# Binder Design on a Bacterial Fibronectin Type-III Domain: Worked Problems

The target is a fibronectin type-III domain-containing protein from Cystobacterineae, a group of bacteria; the sequence below may be one domain of it. Such domains fold as a sandwich of beta strands.

Target sequence: MVDLAEGAHTWRVTACDASAQCTSSVWASFSVDLQAPTAPFLLAPSLEEVVWENPLYIFEWVPAYDAQHYVQYTVVIDDQEYAVSNSDSVLYLEEFLDYVEHTWFVRACDLAGNCTDSPSQVFTIQPYIK

The site combines strand residues (Phe41, Leu43, Ala44, Val50, Val51, Trp52, Glu60 and Val62) with loop residues (Ser46, Leu47, Glu48, Glu49, Glu53, Asn54, Pro55 and Tyr128). It is therefore a greasy, partly aromatic surface with several acidic groups around it.

The binder is a small protein of 87 residues, and its starting form is the first baseline.

Starting binder: DEKIITITAPDGVELEVRVRVLIFPGYPYGQVRASLYRNGQVTGRRSVYIDIPEELVNSTDPIDPNDVDVSVRIIDQDGNVYDVDIN

In silico complex, binder last:
Amino acid sequence: MVDLAEGAHTWRVTACDASAQCTSSVWASFSVDLQAPTAPFLLAPSLEEVVWENPLYIFEWVPAYDAQHYVQYTVVIDDQEYAVSNSDSVLYLEEFLDYVEHTWFVRACDLAGNCTDSPSQVFTIQPYIK
Amino acid sequence: DEKIITITAPDGVELEVRVRVLIFPGYPYGQVRASLYRNGQVTGRRSVYIDIPEELVNSTDPIDPNDVDVSVRIIDQDGNVYDVDIN
Repeated sequence: MVDLAEGAHTWRVTACDASAQCTSSVWASFSVDLQAPTAPFLLAPSLEEVVWENPLYIFEWVPAYDAQHYVQYTVVIDDQEYAVSNSDSVLYLEEFLDYVEHTWFVRACDLAGNCTDSPSQVFTIQPYIK
Repeated sequence: DEKIITITAPDGVELEVRVRVLIFPGYPYGQVRASLYRNGQVTGRRSVYIDIPEELVNSTDPIDPNDVDVSVRIIDQDGNVYDVDIN
């Protein structure tokens, strides 16, 4: 299998007889288009959402589309990367998060390694004090 | 138990805001989750937190969204802003 870069490519056929006389076809061209997935849309926590302290945090997004059908997600929270199971659009996080503002985004990659990041989005964890 | 509120997008399409109240066993609060649907697909969401009565902290019964009085601001995929009164 030959890995071709994106863009226009050319090829031709050369036929030769036993006397080493050769004739080549005209050049033919074709194009390879290696398009990244669409950007995911972040659902929860939404922009500037205040989230109350919880043993389990849930991060959800609208899935990206890719022509190759397979998108793998990485959730990035404050520069920590969390791998997500294939095709899931949710991360369940059982970790402590400080009572401050946090930033998150989702990276969508196809199997060829083309990636698109969502815009970053902020949320705040608040302690529950009753 | 889900409450459905109909609102209208700027382009005239009717949207559904689907509201549920989530309970976290052992915690004295709930999460009012409002999800915005366009043509059957979620396009925005916002949650707010409420205190719940102590007798319900470990209940398995769902909280009726009609019993909560909150407002939420939902921003959809196109950047449109919807201010929704749940009750």

Structures and binding outcomes alike are computed, not measured, and may be mistaken. Each trial changes the current baseline, and a variant predicted to bind better becomes the next one.

## 1. Glutamate in place of Arg33

Problem: Arg33 of the binder lies on strand 3 and has no steady contact with the target. What would you expect if glutamate in place of Arg33 were applied to the binder and then tested against the target?

Solution: Expect stronger binding, probably; the predicted gain is plain, and this variant becomes the baseline. Glu33 makes no steady contact either, and the binder's Arg45 loses a backbone hydrogen bond to the target's Ser46. The contacts do not explain the improvement.

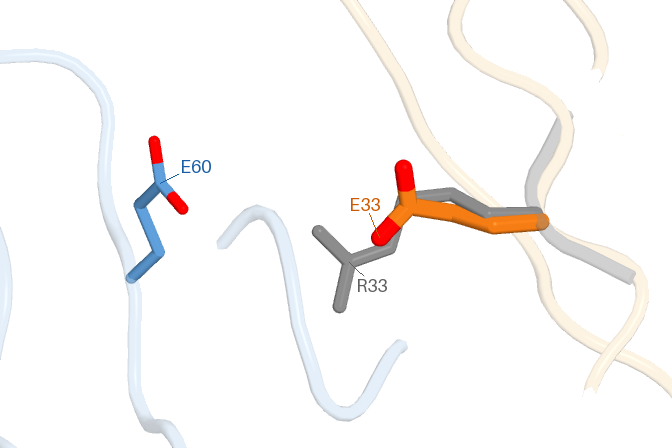
Glutamate in place of Arg33, with the old side chain in gray, the new one in orange and the target's Glu60 in blue. The close-ups each come from a single predicted structure, whose polar contacts are dashed; only those that persist from model to model count as bonds in the text.

## 2. Glutamate in place of Asp51

Problem: Asp51, on the binder's strand 4, hydrogen-bonds to the target's Tyr128. If glutamate took its place, would binding to the target suffer?

Solution: Yes, binding would suffer, and the predicted loss is large. The baseline stands. The model finds no reliable placement for the variant, so there are no new contacts to read. Glutamate keeps the negative charge but is longer, so the likely problem is size.

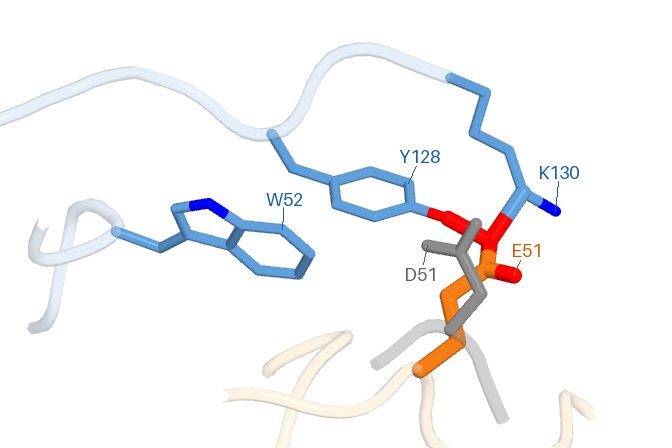
Glutamate in place of Asp51, with the target's Trp52, Tyr128 and Lys130.

## 3. Glutamine in place of Arg45

Problem: Arg45, also on strand 4, lies against the target's Leu43 and forms a salt bridge with its Glu60. Would you say that glutamine in place of Arg45 is a gain or a loss for binding?

Solution: Seemingly a loss, and a heavy one by prediction, so the baseline is unchanged. No trustworthy pose emerges. Glutamine is polar but uncharged, so it cannot replace the salt bridge, which probably accounts for much of the damage.

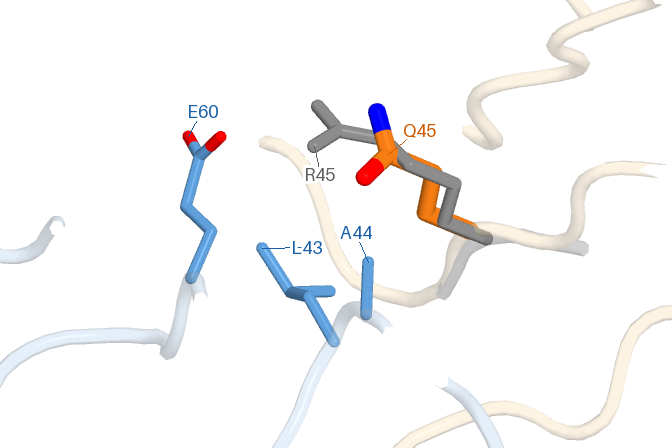
Glutamine in place of Arg45, laid onto the baseline's pose, with the target's Leu43, Ala44 and Glu60.

## 4. Methionine in place of Phe24, tyrosine in place of Arg46, alanine in place of Ser47

Problem: In the binder, loop residue Phe24 rests against the target's Asn54. On strand 4, Arg46 hydrogen-bonds to Ser46 and to the backbone of Leu47 and lies along Glu49, while Ser47 only grazes Glu49. What would you expect if all three replacements were made together?

Solution: Expect much weaker binding, likely; the baseline is kept. The modelled complex has no dependable pose. Losing a positive charge beside Glu49 may contribute, but the three replacements came together and their shares cannot be separated.

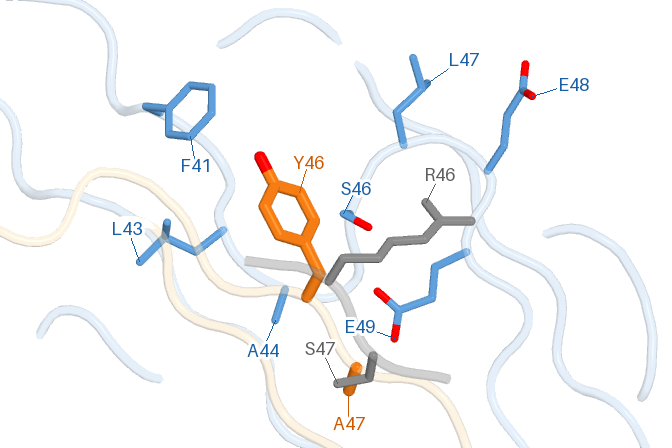
Tyrosine in place of Arg46 and alanine in place of Ser47, laid onto the baseline's pose, with the target's Phe41, Leu43, Ala44, Ser46, Leu47, Glu48 and Glu49.

## 5. Leucine in place of Phe24, glutamine in place of Arg45, isoleucine in place of Arg46

Problem: The baseline still has Phe24 against Asn54, Arg45 against Leu43 and paired with Glu60, and Arg46 bonded to Ser46 and the Leu47 backbone while lying along Glu49. If these three replacements were made, would binding to the target suffer?

Solution: Yes, binding would suffer badly, according to the prediction, and the baseline remains. Again the model cannot settle on a pose. Glutamine at position 45 was predicted to be very costly on its own, so it may be enough to explain the result; what the other two add is unknown.

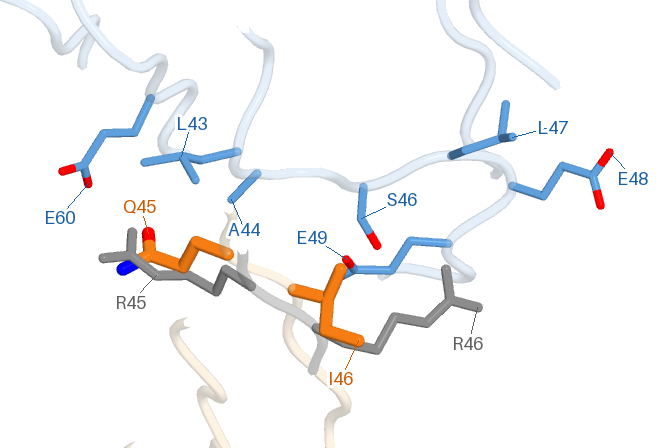
Isoleucine in place of Arg46 and glutamine in place of Arg45, laid onto the baseline's pose, with the target's Leu43, Ala44, Ser46, Leu47, Glu48, Glu49 and Glu60.

## 6. Histidine in place of Tyr27

Problem: Tyr27 sits in a binder loop and covers the target's Glu53 and Pro55. In your view, is histidine in place of Tyr27 a gain or a loss for binding?

Solution: Seemingly a loss, with a large predicted drop; the baseline holds. His27 still meets Pro55 but no longer reaches Glu53. Its ring is smaller and more polar than tyrosine's, which probably makes it a poorer cover for this edge.

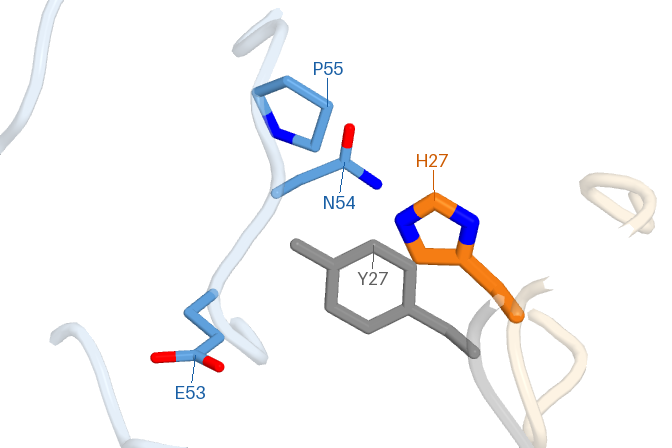
Histidine in place of Tyr27, with the target's Glu53, Asn54 and Pro55.

## 7. Leucine in place of Lys3

Problem: Lys3, on the binder's strand 1, has no steady contact with the target. What would you expect if leucine replaced it?

Solution: Expect far weaker binding, likely, with the baseline left in place. The model gives no pose worth trusting. Since Lys3 was not touching the target, the contacts offer no explanation.

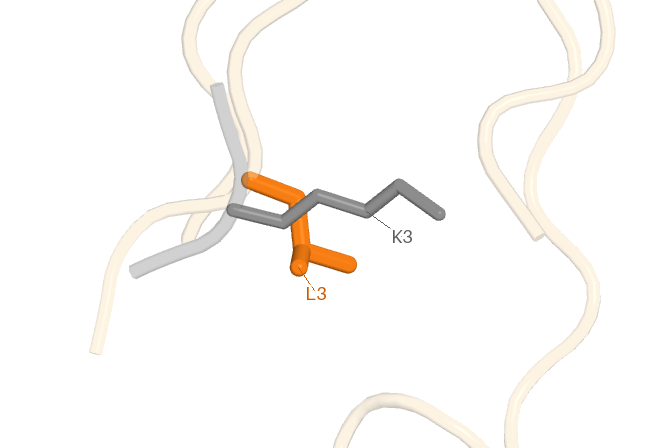
Leucine in place of Lys3, laid onto the baseline's pose, with no target residue close enough to be drawn.

## 8. Leucine in place of Asp51

Problem: Asp51 hydrogen-bonds to the target's Tyr128 in the baseline. If leucine were put in place of Asp51, would binding to the target suffer?

Solution: Yes, binding would suffer, again by a wide predicted margin, and the baseline does not change. No firm pose results. Leucine's side chain cannot hydrogen-bond, so the link to Tyr128 cannot be kept, a likely cause of the loss.

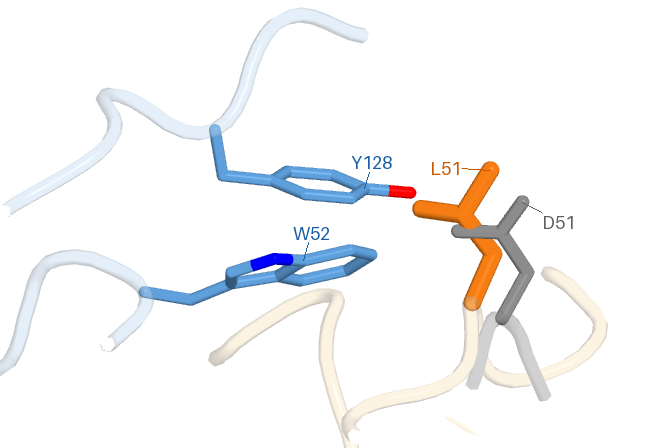
Leucine in place of Asp51, laid onto the baseline's pose, with the target's Trp52 and Tyr128.

## 9. Valine in place of Gln77

Problem: Gln77 lies in a binder loop, against the target's Phe41. Would valine in place of Gln77 be a gain or a loss for binding, in your view?

Solution: Seemingly neither; the prediction is a wash, and the baseline is retained. Val77 meets Phe41 just as Gln77 did. That shared contact probably explains why the exchange matters so little.

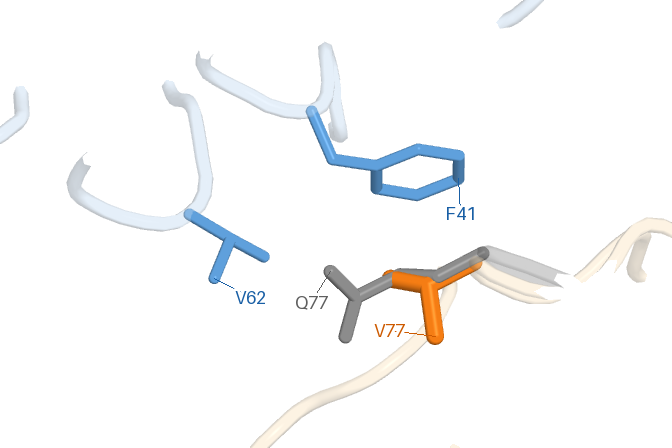
Valine in place of Gln77, with the target's Phe41 and Val62.

## 10. Histidine in place of Tyr49

Problem: Tyr49, on strand 4, lies against the target's Val51 and Trp52. What would you expect if histidine took its place?

Solution: Expect weaker binding, likely, though the predicted loss is moderate beside the collapses above. The baseline stays. His49 keeps both neighbours and adds a hydrogen bond to the backbone of Trp52, but the binder's Tyr29 loses its hydrogen bond to Asn54. The smaller ring may cover the greasy surface less well.

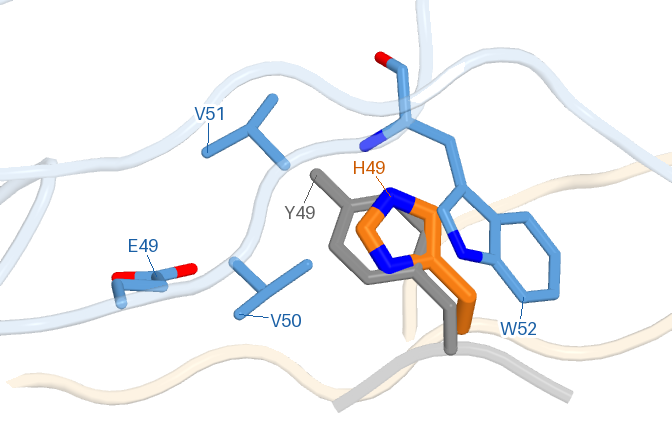
Histidine in place of Tyr49, with the target's Glu49, Val50, Val51 and Trp52.

## 11. Threonine in place of Tyr29, glutamate in place of Val42, leucine in place of Thr43

Problem: Tyr29, on the binder's strand 3, touches the target's Trp52 and Tyr128 and hydrogen-bonds to Asn54 and the backbone of Glu53. On strand 4, Val42 rests on the target's Leu43, and Thr43 brushes Phe41 and that same leucine. If all three were replaced, would binding to the target suffer?

Solution: Yes, binding would suffer severely, by prediction, so the baseline remains. The binder adopts a different pose, in which Thr29 and Glu42 have no steady contact and the binder's new Leu43 meets the target's Phe30. Losing a large aromatic side chain at position 29 is a plausible factor, but the set cannot be untangled.

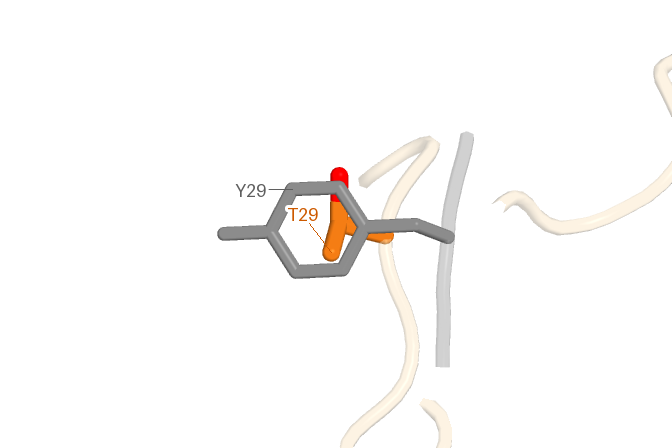
Threonine in place of Tyr29, with the old binder laid onto the new pose and no target residue close enough to be drawn.

## 12. Proline in place of Ile23

Problem: Ile23, on strand 2, makes no steady contact with the target. Would you call proline in place of Ile23 a gain or a loss for binding?

Solution: Seemingly a gain, a plain one in the prediction, and this variant becomes the baseline. Pro23 does not touch the target steadily either, and Tyr29 loses its hydrogen bond to Asn54. Nothing in the contacts accounts for the gain.

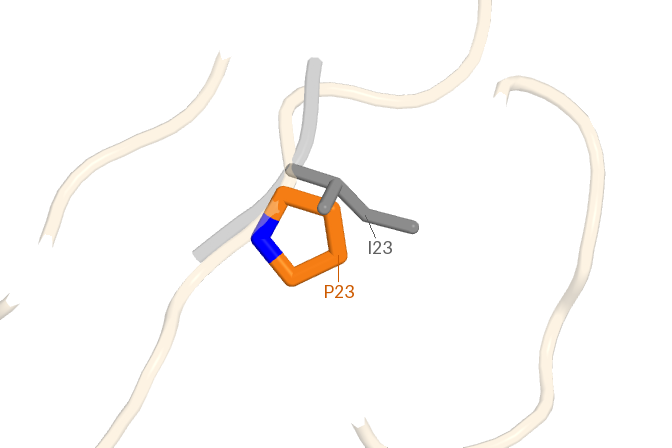
Proline in place of Ile23, with no target residue close enough to be drawn.

## 13. Methionine in place of Tyr29

Problem: In the new baseline, Tyr29 still touches the target's Trp52 and Tyr128 and hydrogen-bonds to the backbone of Glu53. What would you expect if methionine replaced it?

Solution: Expect much weaker binding, likely; the baseline carries on. Met29 keeps only Trp52. The binder's Tyr27 now reaches Tyr128, but Asp51 loses its hydrogen bond there. Methionine has neither an aromatic ring nor a hydroxyl, which probably explains why it is a poor stand-in.

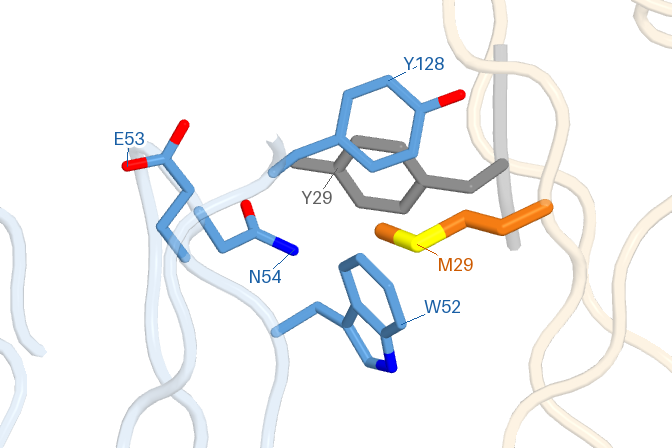
Methionine in place of Tyr29, with the target's Trp52, Glu53, Asn54 and Tyr128.

## 14. Phenylalanine in place of Tyr49

Problem: Tyr49 now lies against the target's Val50, Val51 and Trp52. If phenylalanine took its place, would binding to the target suffer?

Solution: Yes, binding would suffer, and greatly, if the prediction holds; the baseline is not replaced. The model reaches no convincing pose. Phenylalanine differs only in lacking the hydroxyl, so some polarity seems to be needed here, although the baseline contacts do not show why.

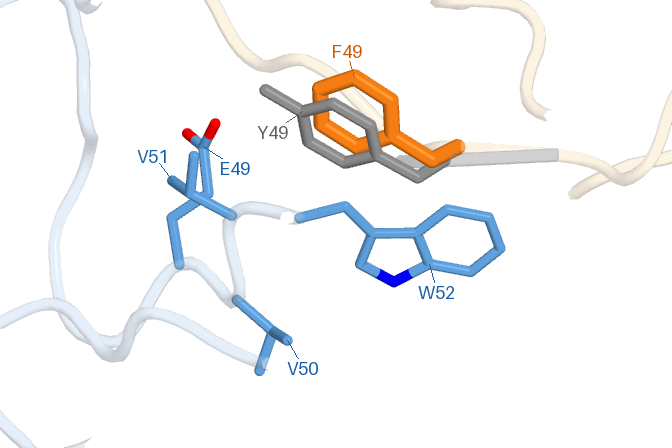
Phenylalanine in place of Tyr49, laid onto the baseline's pose, with the target's Glu49, Val50, Val51 and Trp52.

## 15. Glutamine in place of Gly44

Problem: Gly44, on strand 4, lightly touches the target's Phe41 and Leu43. Is glutamine in place of Gly44 a gain or a loss for binding, would you say?

Solution: Seemingly a loss, and a large one as modelled, so the baseline is untouched. Gln44 has only slight contact with Leu43 and Ser46, and the binder's Glu33 now sits near the target's Glu60, like charge facing like. The added bulk probably fits poorly where glycine had no side chain.

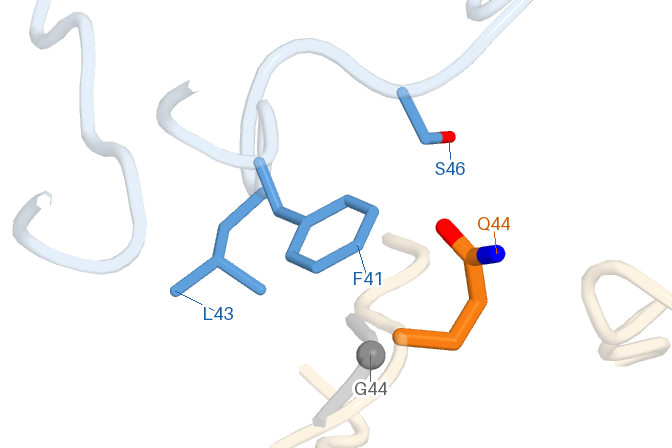
Glutamine in place of Gly44, with the target's Phe41, Leu43 and Ser46.

## 16. Tryptophan in place of Tyr29, asparagine in place of Tyr49, methionine in place of Ile75

Problem: Tyr29 touches Trp52 and Tyr128 and bonds to the Glu53 backbone; Tyr49 covers Val50, Val51 and Trp52; Ile75, on strand 5, skims Phe41 and Leu47. What would you expect if these three replacements were made together?

Solution: Expect stronger binding, probably, by a plain margin; this variant becomes the baseline. Trp29 keeps all of Tyr29's contacts. Asn49 hydrogen-bonds to the backbone of Val50 and Trp52 while still touching Val51 and Trp52, and Met75 only skims Phe41. Elsewhere, Gln31 gains a hydrogen bond to Glu49 and Asp51 now also lies against Tyr128, while Pro28 lets go of Tyr128. The new backbone hydrogen bonds are a likely help, but no single replacement can claim the gain.

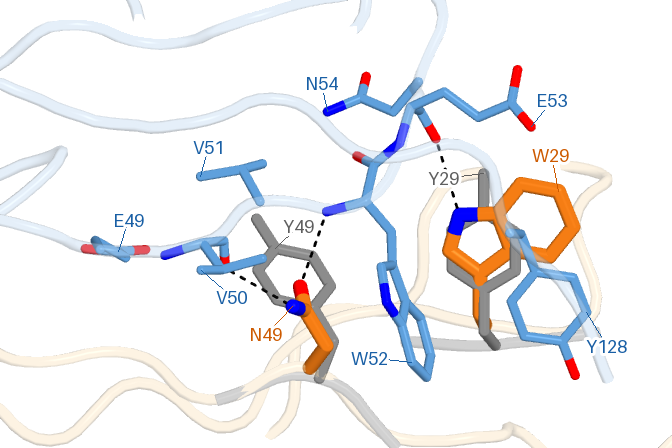
Asparagine in place of Tyr49 and tryptophan in place of Tyr29, with the target's Glu49, Val50, Val51, Trp52, Glu53, Asn54 and Tyr128.

## The final design

The last variant is the best overall, predicted to bind far better than the starting binder, with a confidently modelled interface. It carries Glu33, Pro23, Trp29, Asn49 and Met75.

Final binder: DEKIITITAPDGVELEVRVRVLPFPGYPWGQVEASLYRNGQVTGRRSVNIDIPEELVNSTDPIDPNDVDVSVRIMDQDGNVYDVDIN

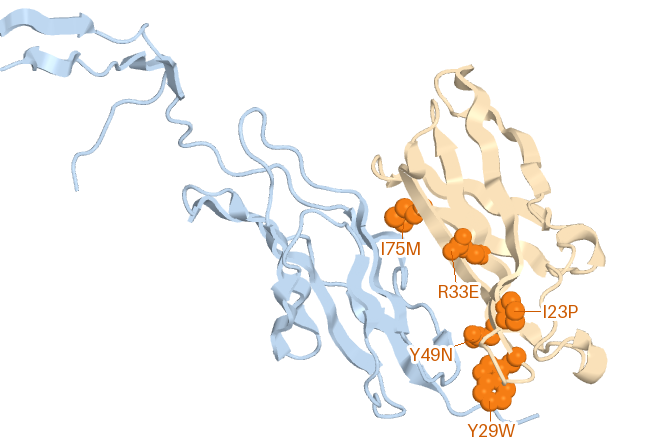
The whole final complex, with the target in pale blue, the binder in pale orange and the side chains that differ from the start as orange spheres.

## What this target wants from a binder

The predictions favor a large aromatic side chain at position 29, against Trp52 and Tyr128. Tyrosine and tryptophan both appear in successful designs, while methionine alone fails and threonine fails in company. Position 27 favors tyrosine over histidine, beside Pro55.

Position 51 wants aspartate for Tyr128: neither the longer glutamate nor the greasy leucine will do. Position 45 wants arginine, for Glu60 and Leu43. Arginine at 46 and phenylalanine at 24 look worth keeping, as does valine at 42 against Leu43, but these were changed only in groups.

Position 49 seems to need a side chain with some polarity. Phenylalanine fares worst and histidine loses ground despite its hydrogen bond; asparagine sits in the best design, though it arrived with other replacements. Position 77 is tolerant, accepting glutamine or valine against Phe41.

Avoid bulk at Gly44, and avoid giving up the charge of Arg45. Do not assume that residues away from the interface are free to change, either: glutamate at 33 and proline at 23 are predicted to help and leucine at 3 to harm, all for reasons the contacts leave open.